# A helical minibinder against an archaeal prefoldin subunit

The target was prefoldin subunit alpha from a Nitrososphaerales archaeon.

Target sequence: MSDQERIQSLAMELRMLEGYFGEINTRESLLARAIVESRAALEAIRSFPSNETSDVLVPIGGGVFIEVSAKPPDKLLVSIGADVMIEKTKDGAVSFLEERIKELENAISNLEGQKAELAKRIESNRAIISSILEKQKKTQ

Starting binder sequence: SKRILKIIAMVKNMIIEKAVKIFQKGLDKKEIDEEIDEFVDELAEKFPDLTEEDLEEIKKYIQKLVQ

Predicted structure:
């Protein structure tokens, strides 16, 4: 295989690896948002008064909110994915969110490992290309 | 009439967005505190109706989101 064919092959692989690295970053961004939003939900649930009404801002879309006087709820509706909701008690919702956060943290940890491996391959390809180019300059 | 409520809701949204960005950076504790302090200062300038107590509560809230 000629040096030109080697460089072209490595450059093509490098572009593919960099694209994959970008896809992992996008997925991490979505997971990070899911974690932060889940923690925000936990804080809201835990801070809701258990035996008195509270004023709550409810979004109705388009940046418009209404103020609602809410009684402490017996049940909460929790999204379990794919826009499906189930009823849970306050304690049930807390347990669900804590488990979800743990799962999301594990998923991010896995993606960080994949990203580290891609970074090694990207740097390896760049080093090989640079080495071939440096060798070519010395023989000219 | 709804301007004050919109400002409050907008601040909450800004807090979530900043928390996500801080979380993604993988910063150490000192760097996180610096990012939060800078953000709280920006909120104080943009929303002068926020009291120091409001700003301290916001700081504590963000810290819980990014830990």
């Amino acid at each position: 295989m000629s040096d030109q064919e080697r460089i072209q092959s490595l450059a093509m692989e490098l572009r593919m690896l960099e694209g994959y690295f970008g896809e992992i970053n996008t997925r991490e961004s979505l997971l990070a948002r899911a974690i932060v939003e889940s923690r925000a939900a936990l804080e809201a649930i835990r801070s809701f008064p258990s035996n008195e009404t509270s004023d709550v801002l409810v979004p109705i879309g388009g940046g418009v909110f209404i103020e609602v006087s809410a009684k402490p709820p017996d049940k909460l509706l929790v999204s379990i994915g794919a826009d499906v909701m189930i009823e849970k008690t306050k304690d049930g919702a807390v347990s669900f969110l804590e488990e979800r956060i743990k799962e999301l943290e594990n998923a991010i940890s896995n993606l960080e490992g994949q990203k580290a491996e891609l970074a090694k391959r990207i740097e390896s390809n760049r080093a090989i290309i640079s080495s071939i180019l440096e060798k070519q300059k010395k023989t000219q | 009439s709804k301007r004050i409520l919109k400002i409050i809701a907008m601040v909450k949204n800004m807090i979530i967005e900043k928390a996500v960005k801080i979380f993604q950076k993988g910063l150490d504790k000192k760097e996180i505190d610096e990012e939060i302090d800078e953000f709280v200062d920006e909120l104080a300038e943009k929303f002068p109706d926020l009291t120091e107590e409001d700003l301290e509560e916001i700081k504590k809230y963000i810290q819980k989101l990014v830990q």

All structures and binding effects described here were inferred by computation, and none was observed experimentally.

The 67-residue binder rested its first and third helices against the target. Early in helix 1, its L5 and A9 lay against the target's strand residues L57 and F65. Further along, binder I16, V20 and F23 gathered around V36 on a target helix, with F23 also reaching target A32, I35 and I108. Binder E17 formed a salt bridge with target R33, and binder Q24 hydrogen-bonded to target S29. From helix 3, binder L65 covered target V36, R39 and A40, while binder Y61 and K64 met target E43.

Every mutation was made in the binder. Each trial was compared with the best design so far, called the reference, which was initially the starting design.

## Trial 1: Q67E

In the presence of Q67E, predicted binding appeared unaffected. The binder's terminal glutamine had rested against target R39. Glutamate offered a complementary charge but only grazed that arginine, perhaps because a chain end is too mobile to hold an ion pair. Elsewhere, binder K2 gained a hydrogen bond to the backbone of target T53, and binder K6 a salt bridge with target D55, without net benefit. The reference was kept.

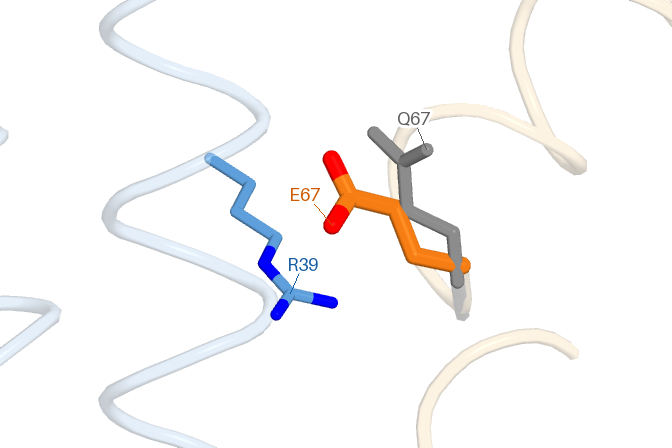
Q67E beside target R39, with the old side chain gray, the new one orange and target residues blue, as in all close-ups. Each close-up shows one of several predicted models, with close polar atoms joined by dashes; the description keeps to bonds found in a majority of the models.

## Trial 2: L65K

The L65K variant was assessed against the reference, and its predicted binding was judged far worse. The binder's leucine had covered target V36, R39 and A40 and made a backbone hydrogen bond to R39. With lysine, the complex could not be modelled reliably. A plausible cause was the placement of a positive charge on a largely nonpolar patch beside an arginine. L65 was retained.

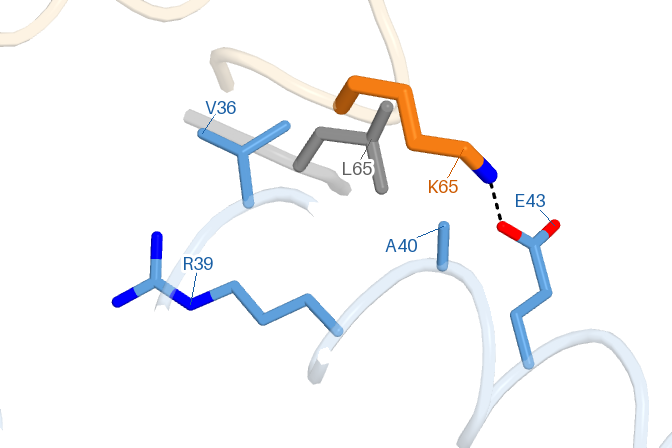
L65K among target V36, R39, A40 and E43.

## Trial 3: L5Y and L65N

Put simply, L5Y and L65N together were predicted to make the binder hold far less tightly. The two leucines had contacted target L57 and the target's V36–A40 patch, respectively, and without them no dependable binding arrangement emerged. Asparagine is probably too polar to replace leucine at that patch, although a contribution from the bulky tyrosine could not be excluded. Both mutations were discarded.

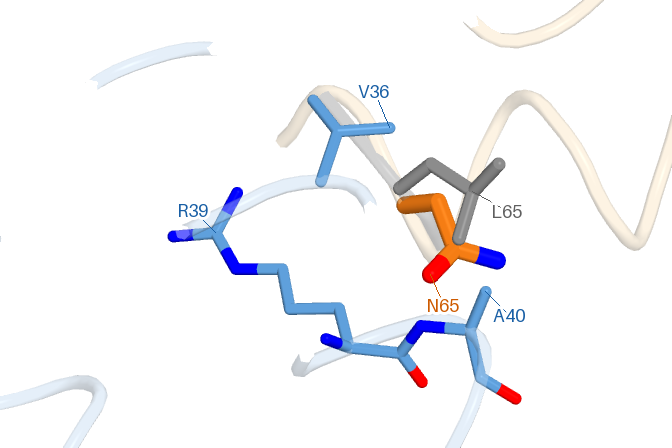
L65N with target V36, R39 and A40.

## Trial 4: N13D

Predicted binding improved with N13D. Neither asparagine nor aspartate at this helix 1 position touched the target consistently, and the only new contact was between binder K6 and target L57. The added negative charge may have settled a lysine-rich helix, but the contacts did not establish a cause. The variant became the reference.

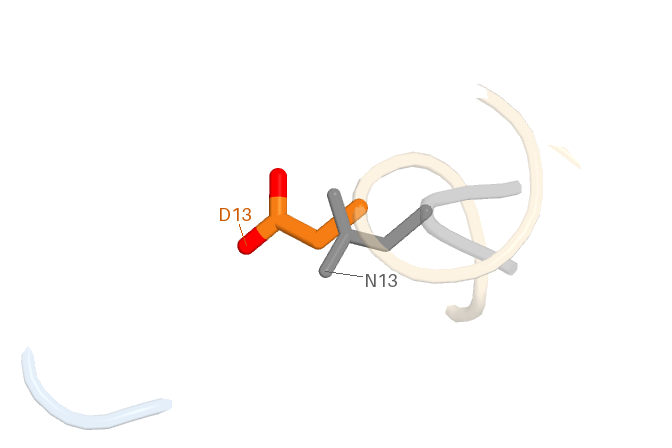
N13D, with no target residue near enough to be drawn.

## Trial 5: I16K and Y61F

Consider I16K with Y61F, a pair that worsened predicted binding. Like the isoleucine before it, binder K16 lay against target V36, and it added a salt bridge with target E37. Binder F61 kept the contact with target E43 and reached A40. Binder A9 and V20 gained contacts with target F65 and A32, respectively, but binder L65 lost V36. The additions may not have repaid the poorer nonpolar cover of that valine. Neither mutation was tested alone, and neither was kept.

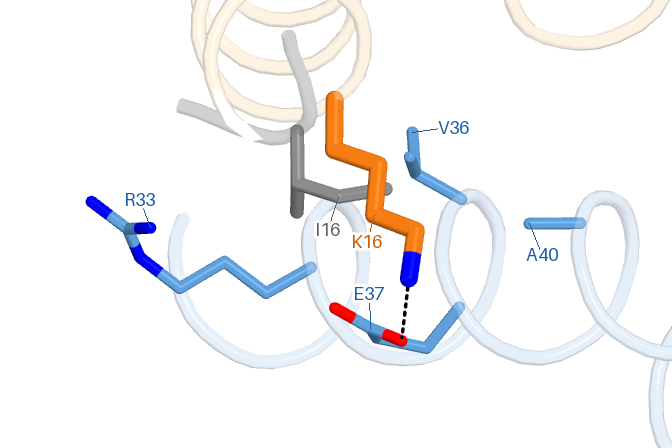
I16K near target R33, V36, E37 and A40.

## Trial 6: F23L and Y61V

Between the F23L, Y61V variant and the reference, the predicted advantage lay with the reference. Leucine at binder position 23 still met target A32 and I35 but no longer reached I108. Valine at position 61 lost the tyrosine's steady contact with target E43, and binder Q24 slipped off target A32. Shrinking two aromatic side chains probably left the interface less well filled, though their shares could not be separated. The pair was dropped.

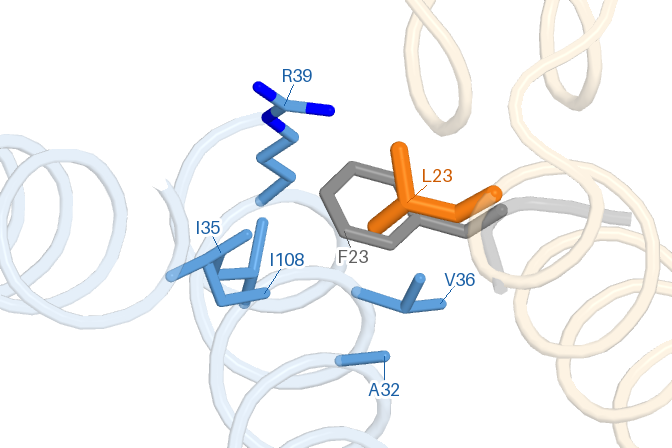
F23L facing target A32, I35, V36, R39 and I108.

## Trial 7: L65W

In the presence of L65W, predicted binding appeared greatly diminished. The leucine's fit against target V36, R39 and A40 gave way to an uncertain placement of the binder. Tryptophan is hydrophobic, so its failure suggested that size and shape mattered here as well as polarity. Leucine remained in place.

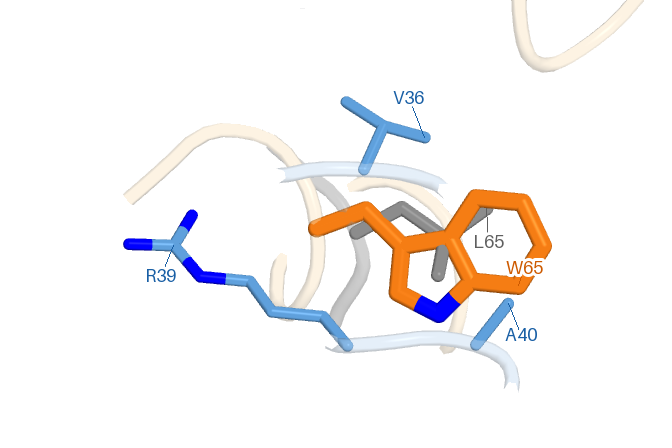
L65W against target V36, R39 and A40.

## Trial 8: V20T and F23Y

The variant carrying V20T and F23Y was compared with the reference, and its predicted binding was judged better. Binder V20 had contacted target R33 and V36, whereas T20 contacted A32 and R33. Binder Y23 kept target A32 and I35 but gave up I108, and the salt bridge from binder E17 to target R33 disappeared.

Each mutation introduced a hydroxyl with modest change in shape, which may suit a nonpolar patch bordered by charged residues. No new hydrogen bond accounted for the gain, however, and neither mutation could be credited alone. Both entered the reference.

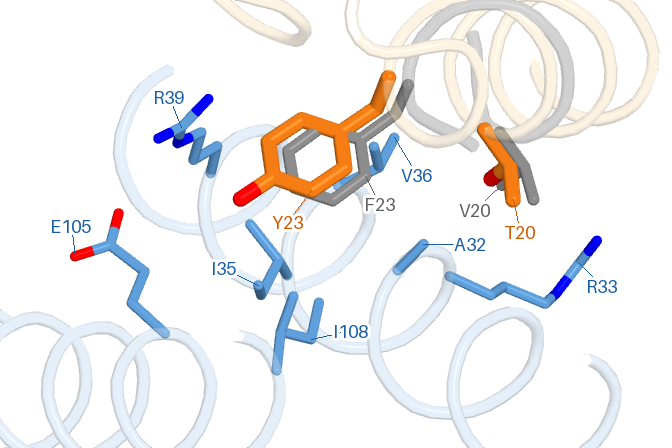
F23Y and V20T with target A32, R33, I35, V36 and I108.

## Trial 9: Y23H and L65K

Put simply, Y23H with L65K was expected to loosen the binder's grip severely. Both original residues had covered nonpolar parts of the target helix, and the variant yielded no trustworthy model of the complex. Because L65K alone had already had this effect, little could be learned about histidine at position 23. The reference stood.

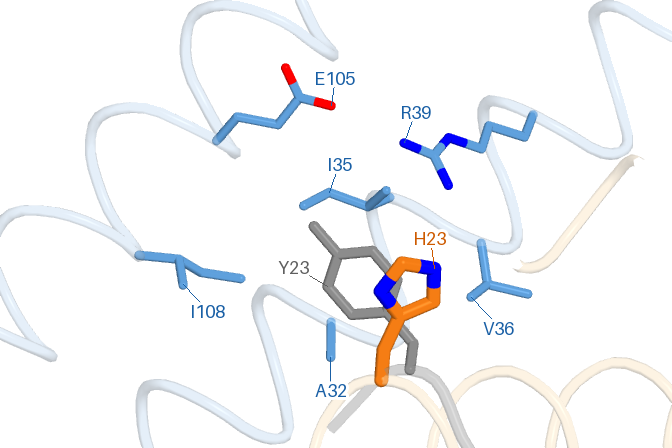
Y23H near target A32, I35 and V36, with the variant laid onto the earlier design's pose.

## Trial 10: K6Y and K12D

Predicted binding worsened with K6Y and K12D. Binder K6 had lain across target D55 and L57 and formed a salt bridge with target E67, whereas tyrosine merely brushed L57. Binder K12 had grazed target A40, and aspartate made no lasting contact. Binder M10 also lost target L57.

New contacts from binder A9 to target F65 and from binder D13 to target R33 did not compensate. Removing a positive charge from the acidic strands was a likely cause, though K12D may have contributed. Both lysines were retained.

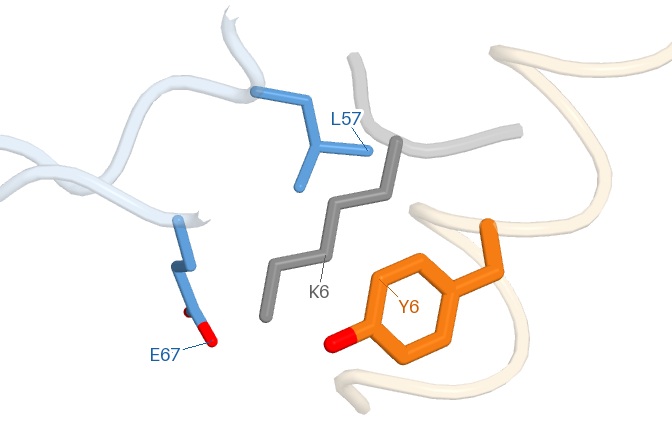
K6Y beside target L57 and E67, with the old binder laid onto the new pose.

## Trial 11: Y23V and Q24S

Consider Y23V with Q24S, which left predicted binding about where it was. Valine at binder position 23 kept target A32 and exchanged I35 for V36. Binder Q24 had rested on target S29 and A32, but serine only skimmed these and E28. Binder M10 again lost target L57. An aromatic ring at position 23 thus seemed dispensable, at least alongside S24. The reference was unchanged.

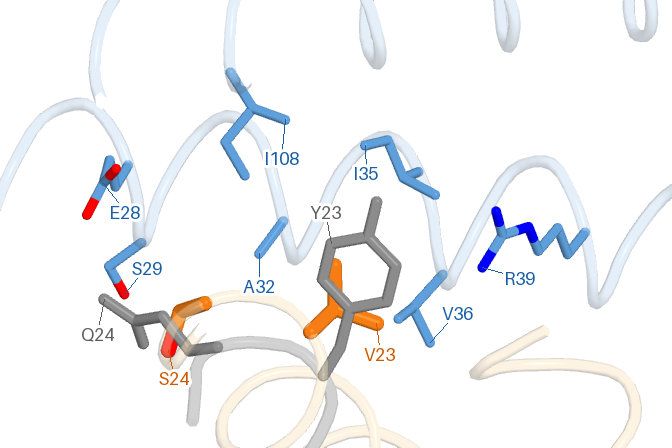
Y23V and Q24S opposite target E28, S29, A32, I35 and V36.

## Trial 12: K2E and L5R

Between the K2E, L5R variant and the reference, the predicted advantage went to the variant. In the reference, neither position held a steady target contact. Binder R5 now lay against target P49 and hydrogen-bonded to S54, while binder E2 met target D55 and hydrogen-bonded to its backbone.

The glutamate also sat near the like charges of target D55 and E67, presumably at some cost. Together, the two mutations appeared to anchor the start of helix 1 to the target's loop and strand, and both were carried forward.

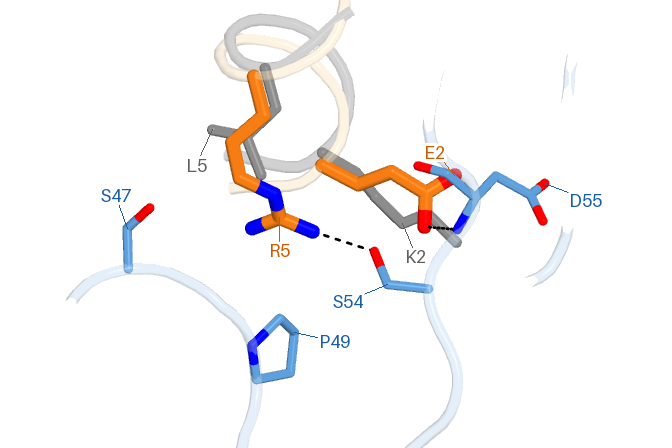
L5R and K2E with target S47, P49, S54 and D55.

## Trial 13: V66Y

In the presence of V66Y, predicted binding appeared sharply reduced. Both valine and tyrosine made only glancing contact with target R39, but the neighbouring binder L65 lost its contact with target V36. The larger ring may have disturbed the seating of helix 3, although the contacts hardly explained so large an effect. V66 was retained.

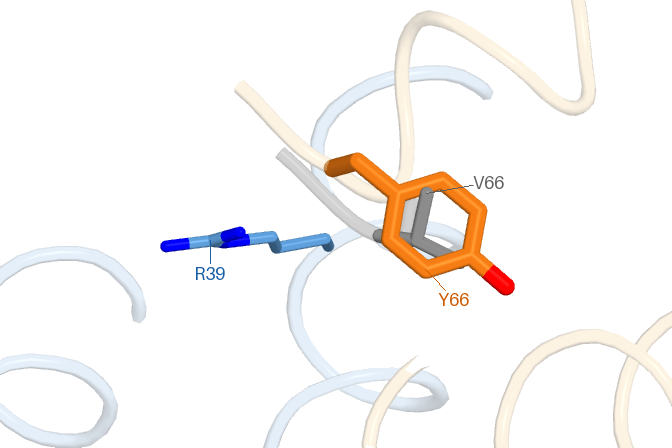
V66Y beside target R39.

## Trial 14: R5K and A19E

The variant with R5K and A19E was assessed next, and its predicted binding was judged far worse than that of the reference. Binder R5 had engaged target P49 and S54, and binder A19 had sat against target V36. The new complex could not be placed with confidence. Lysine lacks arginine's broad hydrogen-bonding group, while glutamate would press a charge against a nonpolar valine. Either might have contributed, and both were rejected.

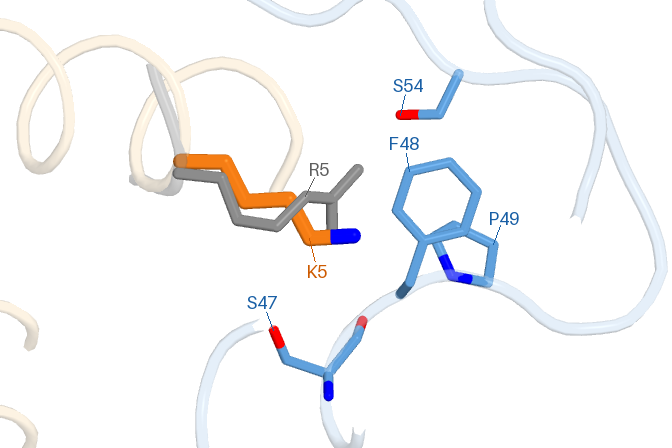
R5K near target S47, F48, P49 and S54, with the variant laid onto the earlier design's pose.

## Trial 15: K6E and A19D

Put simply, K6E with A19D was predicted to weaken attachment drastically, and no reliable arrangement was found. Binder K6 had formed salt bridges with target D55 and E67, which a glutamate would be expected to repel. Aspartate at position 19 again directed an acid toward target V36. Both acidic replacements of A19 had now accompanied large losses, though neither was isolated. The reference stood.

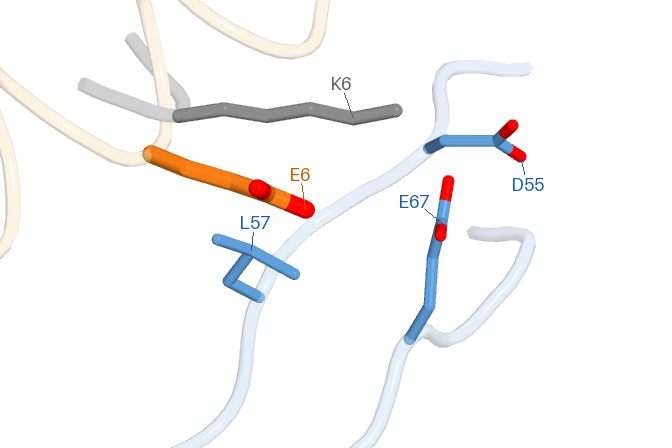
K6E near target D55, L57 and E67, with the variant laid onto the earlier design's pose.

## Trial 16: Y23V and K64E

Predicted binding worsened with Y23V and K64E. Binder V23 contacted target A32 and V36, as in trial 11. Binder K64 had formed a salt bridge with target E43, whereas glutamate left that partner and only grazed target R39. Binder Q24 gained contact with target E28 and a hydrogen bond to the backbone of N25. Since Y23V had been tolerated in another pairing, the charge reversal was the likelier cause. Neither mutation was adopted.

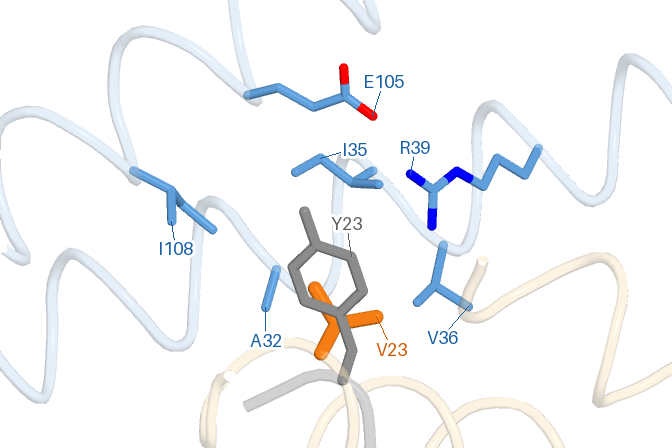
Y23V facing target A32, I35, V36 and I108.

## Trial 17: M10R

Consider M10R, which had little effect on predicted binding. The binder's methionine had lain on target L57, while arginine touched L57 and F65 only lightly. That nonpolar contact therefore seemed to contribute little, in keeping with its harmless loss in trial 11. M10 was kept.

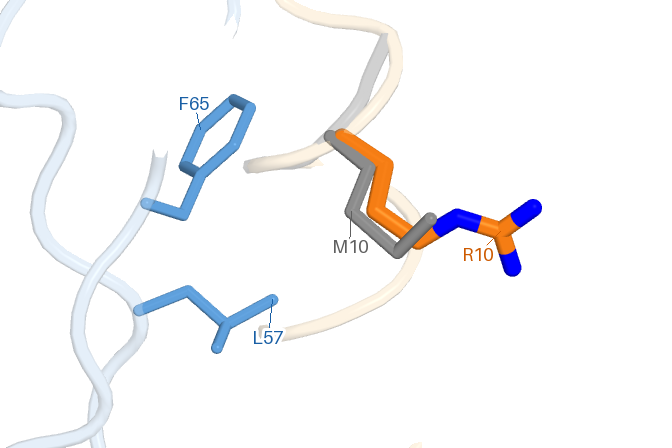
M10R beside target L57 and F65.

## Trial 18: Q67A

Between Q67A and the reference, predicted binding was roughly a tie. Glutamine had made only marginal contact with target R39, and alanine formed a backbone hydrogen bond to it. With glutamate also tolerated earlier, the identity of the binder's terminal side chain appeared unimportant. The reference was retained.

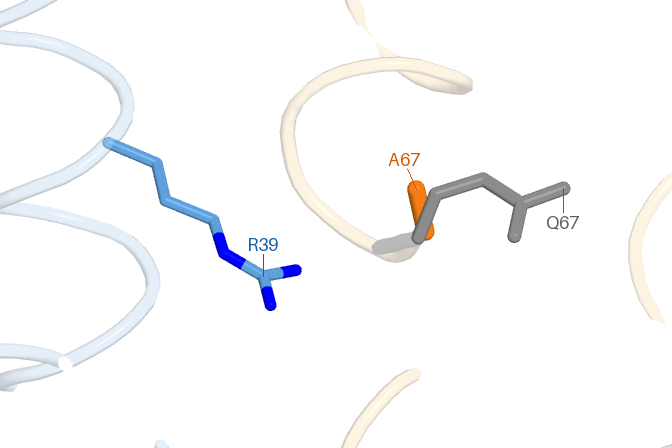
Q67A next to target R39.

## Trial 19: E35L

In the presence of E35L, predicted binding appeared essentially unaffected. This position lay in the binder's second helix, where neither residue made steady contact with the target. The added hydrophobic surface apparently had no partner, and the mutation was not kept.

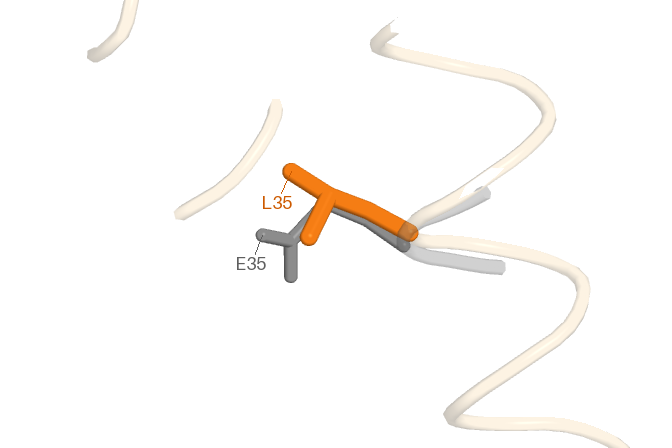
E35L, with no target residue within drawing distance.

## The resulting design

The best design was the reference established in trial 12, carrying K2E, L5R, N13D, V20T and F23Y. Its interface was modelled with confidence, and its predicted binding was far better than that of the starting design.

Final binder sequence: SERIRKIIAMVKDMIIEKATKIYQKGLDKKEIDEEIDEFVDELAEKFPDLTEEDLEEIKKYIQKLVQ

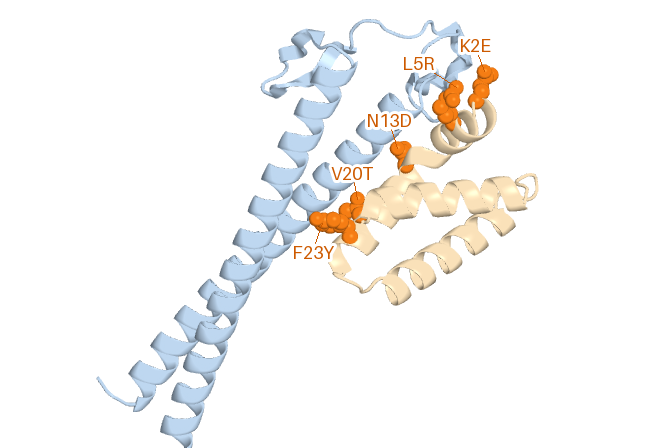
The whole final complex, with the target pale blue, the binder pale orange and the side chains that differ from the start as orange spheres.

## What the target asks of a binder

On the target helix, the predictions favored close nonpolar cover of V36, supplied by binder I16, A19 and L65. The evidence was clearest for L65, where lysine and tryptophan each caused a large predicted loss. Binder T20 and Y23 were favored as a pair around target A32, R33 and I35, although position 23 accepted valine alongside S24. Target E43 was best served by binder Y61 and a positive K64.

At the target's strands and loop, the predictions favored a lysine at binder position 6 to pair with D55 and E67, together with E2 and R5 for hydrogen bonds to the target's D55 backbone and S54. Binder D13 helped for reasons that remained unclear, while binder positions 10, 35 and 67 tolerated the changes tried.

The predictions argued against replacing binder L65 or adding bulk at position 66. Less directly, because these mutations came in pairs, they also argued against charges at binder positions 16 and 19, which face target V36, and against removing the positive charges at positions 6 and 64.